# Side-chain swaps in a minibinder against a NifU family protein

The target is a bacterial SUF system NifU family Fe-S cluster assembly protein.

Target sequence: MSNEAIYKGVILDHARHPRNRGTIENPDFEAAAYNPLCGDELVLQLRLQEDLIEDCRTTVRGCSVCQASASMMSEEVRGKSMGHASALSKVFQNGLLDQDSEDNGELENLLPLMNLKSHKSRLKCIALAWYAFDECAEKYHQPKTEPPTSS

Starting binder: HLSEEEITEAVMELVLDFELKADGKMAEFARYLGGDFRNFYELVDWLLENPEKLEKAREWLRQQ

Every structure and outcome here reflects a computed view of the interface, not a laboratory measurement.

## The first helix and target Arg16

The first variant, E5Y+D17W, changes two residues on the binder's first helix. In the starting design, our initial parent, Glu5 grazes target Arg16 and Asp17 forms a salt bridge with target Lys8. The variant is predicted to bind worse. It cannot be placed reliably on the target, perhaps because aromatic rings are poor substitutes for acids beside these positive charges.

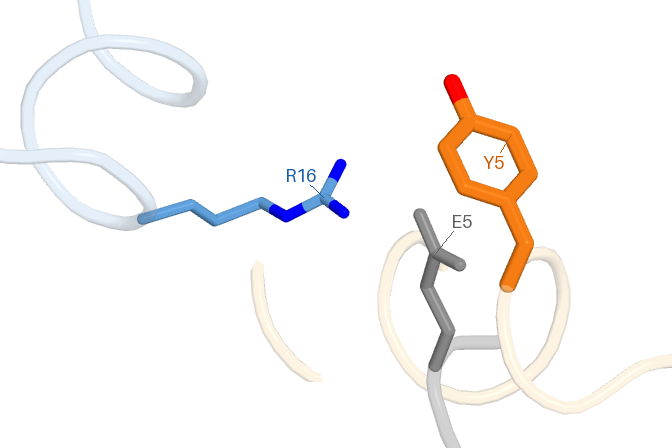
E5Y is shown beside target Arg16, with the old side chain gray, the new one orange and the target blue. The close-ups each come from a single predicted structure, whose polar contacts are dashed; some don't hold up in repeat predictions, and the text doesn't count them.

T8D+N39R replaces Thr8, which rests against target Arg16, and Asn39, a loop residue with no steady partner. Predicted binding is stronger, and this variant becomes the parent. Asp8 makes a salt bridge with Arg16, while binder Glu9 loses its own, and Arg39 brushes target Cys38 and Gly39. The new charge pair may explain the gain, but neither swap is tested alone.

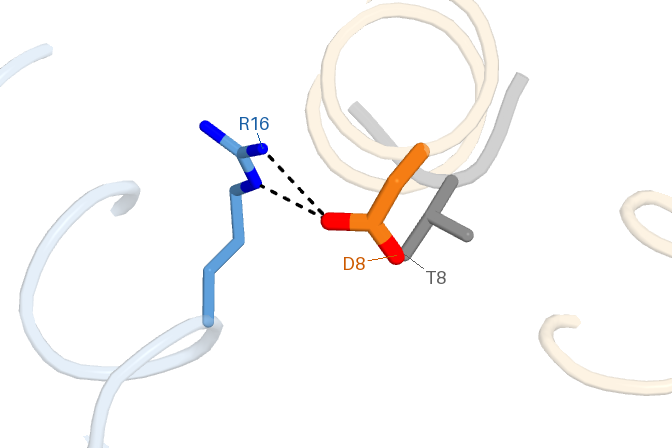
T8D is shown beside target Arg16.

## Around target Leu116, Lys8 and Ser64

L20E puts an acid in place of Leu20, which nestles against target Leu116, His119 and Arg122. This variant scores far below the parent. No dependable binding arrangement emerges. Leucine probably covers a partly nonpolar patch, where a carboxylate would shed water with little compensation.

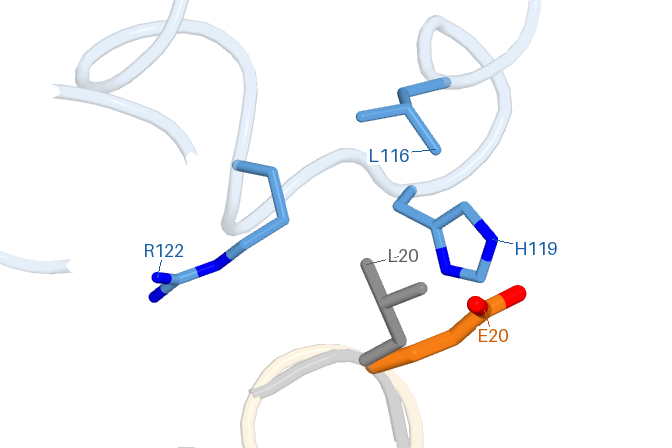
L20E is overlaid on the parent's pose, with target Leu116, His119 and Arg122.

D17Y exchanges the aspartate paired with target Lys8 for tyrosine. The swap is expected to reduce affinity sharply. The binder's placement becomes uncertain, suggesting that a large neutral ring cannot stand in for the salt bridge.

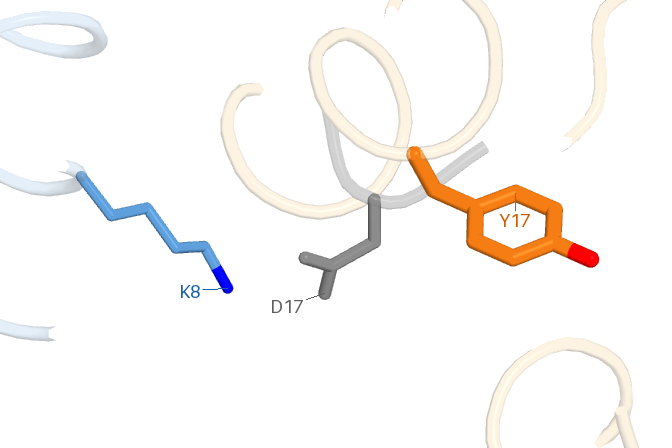
D17Y is overlaid on the parent's pose near target Lys8.

E19D+Y41D alters two helices. Binder Glu19 lies against target Cys63 and Ser64, hydrogen bonding to the Ser64 side chain and the backbone of Ser64 and Val65. Tyr41, on the binder's third helix, touches and hydrogen bonds to target Arg61. Predicted binding is much weaker. With no trustworthy structure, this variant alone cannot tell us which swap is responsible.

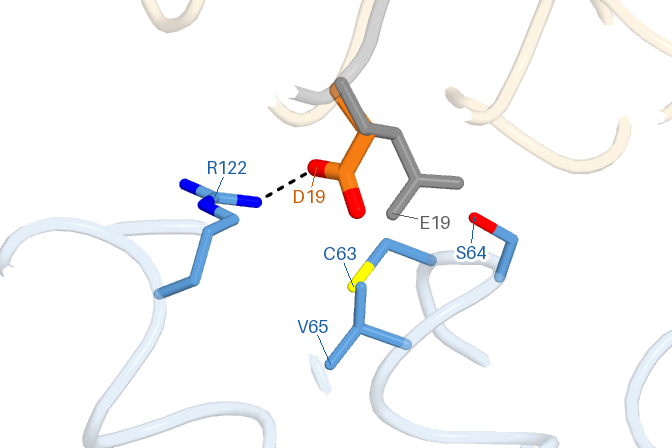
E19D is shown among target Cys63, Ser64, Val65 and Arg122.

## The acids facing target Arg16 and Ser64

E5D shortens Glu5, which in this parent hydrogen bonds through its backbone to target Arg16. The swap is predicted to improve binding and is carried forward. Asp5 keeps that bond and adds a salt bridge to Arg16. Both acids carry the same charge, so the likely benefit lies in where the shorter one holds it.

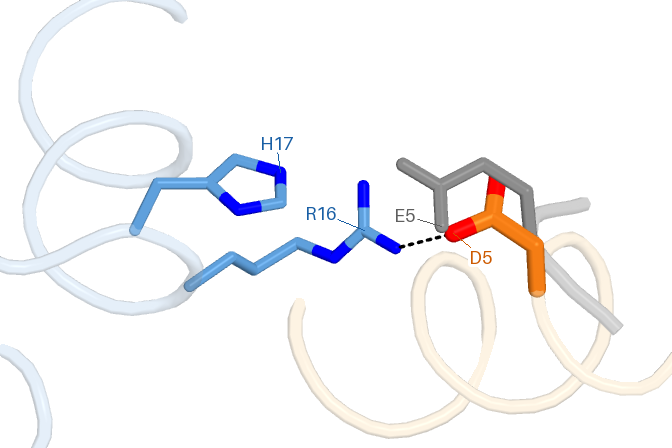
E5D is shown with target Arg16 and His17.

E19D, now alone, applies the same shortening to the glutamate that hydrogen bonds to target Ser64 and Val65. The variant is predicted to bind far worse. It finds no reliable pose. Hydrogen bonds demand precise distances, and aspartate, one methylene shorter, probably cannot reach the target backbone.

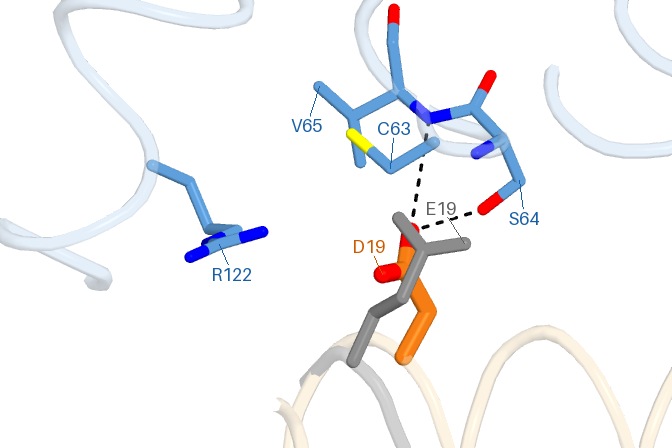
E19D appears beside target Cys63, Ser64, Val65 and Arg122.

D8W+E19W puts tryptophan in place of both that glutamate and Asp8, a salt-bridge partner of target Arg16. It scores far below the parent. The complex is too uncertain to read, but tryptophan offers neither a negative charge nor oxygens to accept hydrogen bonds.

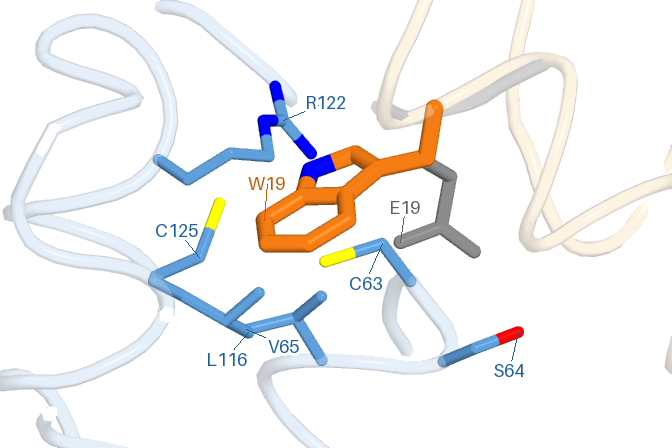
E19W is overlaid on the parent's pose among target residues including Ser64, Val65 and Cys125.

## Around target Arg61 and Cys63

F40S+Y41D removes two rings from the binder's third helix: Phe40 contacts target Cys63 and Arg122, and Tyr41 leans on target Arg61. The pair is expected to enhance affinity, and both swaps join the parent. Ser40 still touches Cys63, while Asp41 only skims target Arg61 and Gly62. Elsewhere, binder Glu19 gains contact with Arg122, including a backbone hydrogen bond, and binder Asp23 settles against target Ser121. Smaller side chains may let the binder seat more closely, though the credit cannot be divided. Since Y41D is tolerated here, E19D looks sufficient to explain the earlier E19D+Y41D result.

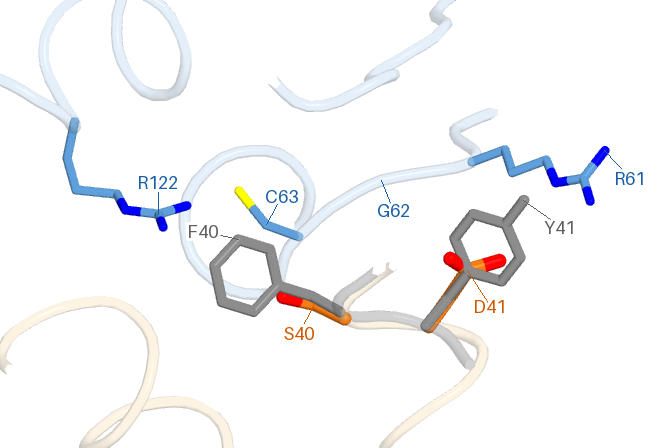
F40S+Y41D is shown with target Arg61, Gly62, Cys63 and Arg122.

E19H+L20N changes both the glutamate at target Ser64 and Val65 and the leucine against target Leu116 and His119. Predicted binding is far weaker. The binder adopts a different pose, in which His19 hydrogen bonds to Ser64 but not Val65, and Asn20 bonds to target Ser121 and Arg122. These polar contacts apparently cannot replace the original network and nonpolar packing.

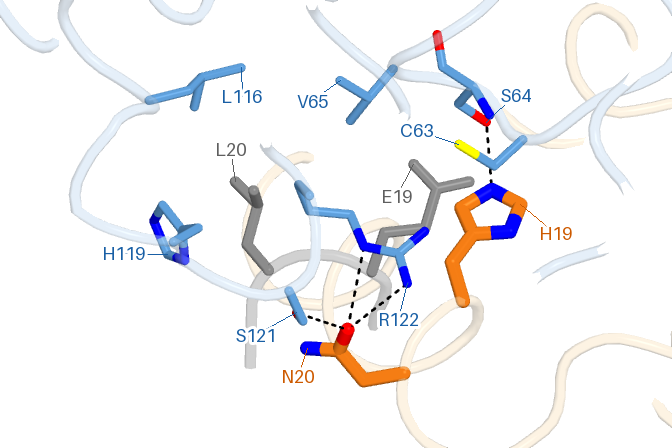
E19H+L20N is shown with target residues including Ser64, Val65, Leu116, His119 and Arg122.

## Target Ala15, Arg16 and Arg122

E9P+M12L replaces Glu9, which lies against target Arg16, and Met12, which spans target Ala15 and Arg16. Together they are predicted to impair binding severely. Both new residues touch Arg16, but the Ala15 contact disappears, as do binder Asp5's backbone hydrogen bond and Asp8's salt bridge. Proline lacks the amide hydrogen a helix uses and may distort it, while leucine may lack methionine's reach.

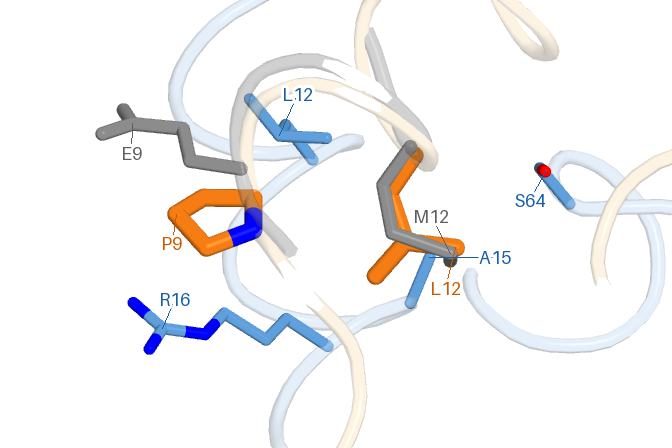
E9P+M12L is shown with target Leu12, Ala15, Arg16 and Ser64.

D8W+D23E changes Asp8, paired with target Arg16, and loop residue Asp23, which hydrogen bonds to target Ser121 and forms a salt bridge with target Arg122. The variant is predicted to bind much worse. Trp8 and Glu23 still touch Arg16 and Ser121 respectively, but lose those polar bonds. Binder Glu9 regains a salt bridge to Arg16, apparently too little to compensate.

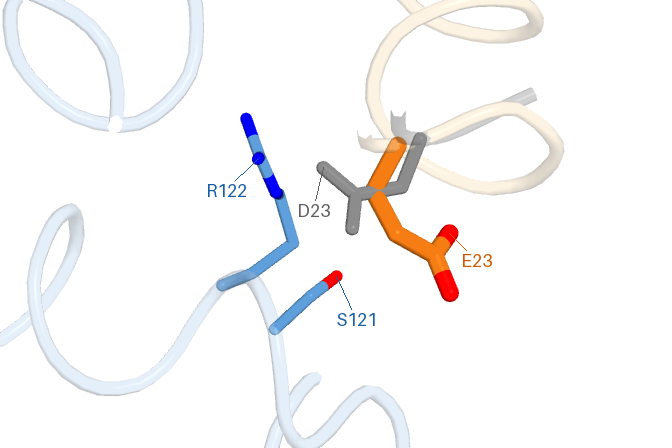
D23E is shown beside target Ser121 and Arg122.

## The binder's N-terminus and the approach to its third helix

H1E replaces the binder's first residue, which has no steady target contact. Predicted binding is essentially unchanged, and the parent keeps histidine. Glu1 finds no partner either, which probably explains the indifference.

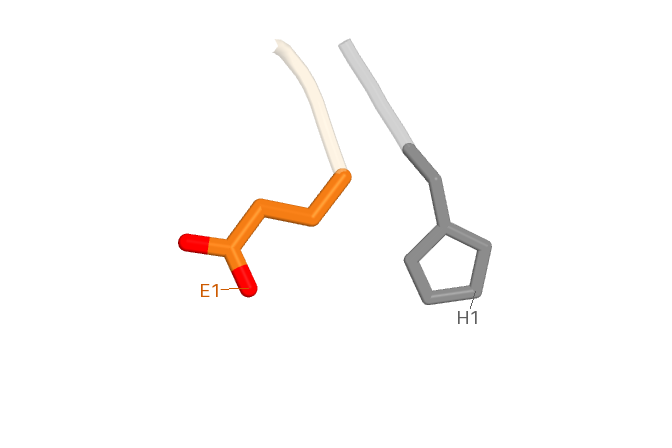
H1E is shown with no target residue close enough to draw.

R39S+E42L replaces Arg39, now resting against target Arg61 despite their like charges, and Glu42, which has no lasting contact with the target. The variant scores below the parent. Neither new residue engages the target steadily. Lost packing or a change within the binder could matter, but the contacts leave the cause open.

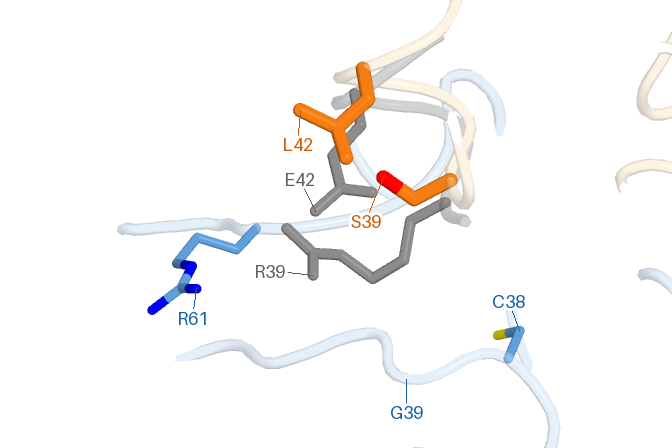
R39S+E42L is shown with target Cys38, Gly39 and Arg61.

## The C-terminal end of the first helix

E19I substitutes a branched hydrocarbon for the glutamate bonded to target Ser64 and Val65. It is expected to reduce affinity greatly. No convincing complex results, plausibly because isoleucine's side chain cannot hydrogen bond. Taken with E19D, this suggests that the position needs both reach and hydrogen-bond acceptors.

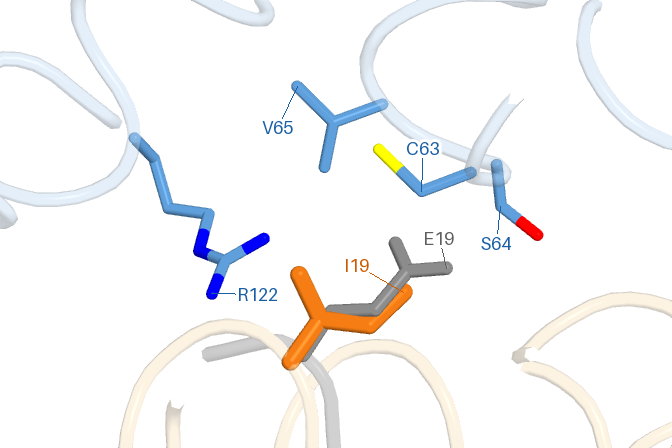
E19I is shown among target Cys63, Ser64, Val65 and Arg122.

L20H places an imidazole ring where leucine meets target Leu116 and His119. Predicted binding is much weaker. The binder's position is again unresolved. Histidine, like glutamate and asparagine, is more polar than leucine and probably suits this patch poorly.

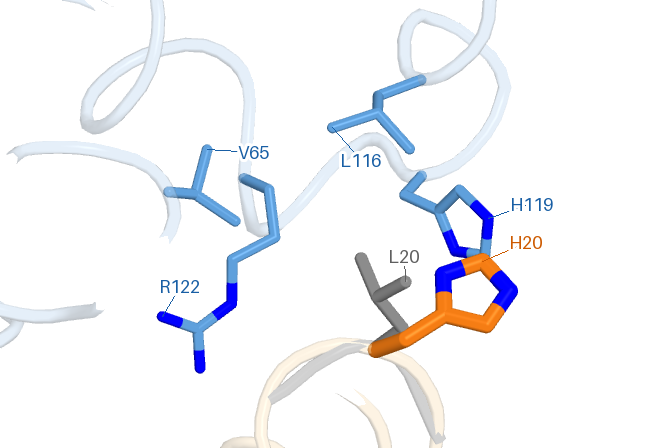
L20H is overlaid on the parent's pose, with target Val65, Leu116, His119 and Arg122.

## The whole interface

The best design carries E5D+T8D+N39R+F40S+Y41D. It is predicted to bind far better than the start, and its interface is modelled with confidence.

Final binder: HLSEDEIDEAVMELVLDFELKADGKMAEFARYLGGDFRRSDELVDWLLENPEKLEKAREWLRQQ

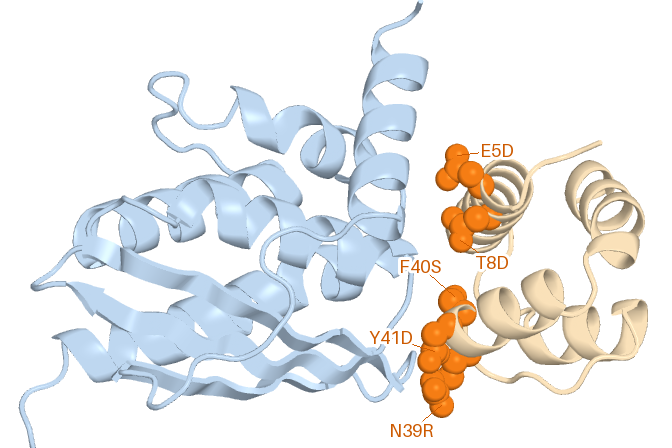
The final complex shows the target in pale blue and the binder in pale orange, with side chains that differ from the start as orange spheres.

The predictions favor a binder whose first helix and following loop present acids to the target's positive residues: Asp5 and Asp8 to Arg16, Glu13 and Asp17 to Lys8, and Asp23 to Arg122. They strongly favor binder Glu19 for reaching target Ser64 and Val65, and nonpolar Leu20 against target Leu116 and His119. Binder Met12 and Leu16 add packing on target Ala15 and Ile11 respectively. Near target Arg61 and Cys63, small residues at binder positions 40 and 41 are favored as a pair over the two rings, with Arg39 retained beside them.

The predictions argue against shortening or replacing Glu19, making position 20 polar, and trading salt-bridging aspartates for aromatic rings. Proline within the first helix and a longer acid at position 23 also look risky, although each is seen only alongside another swap.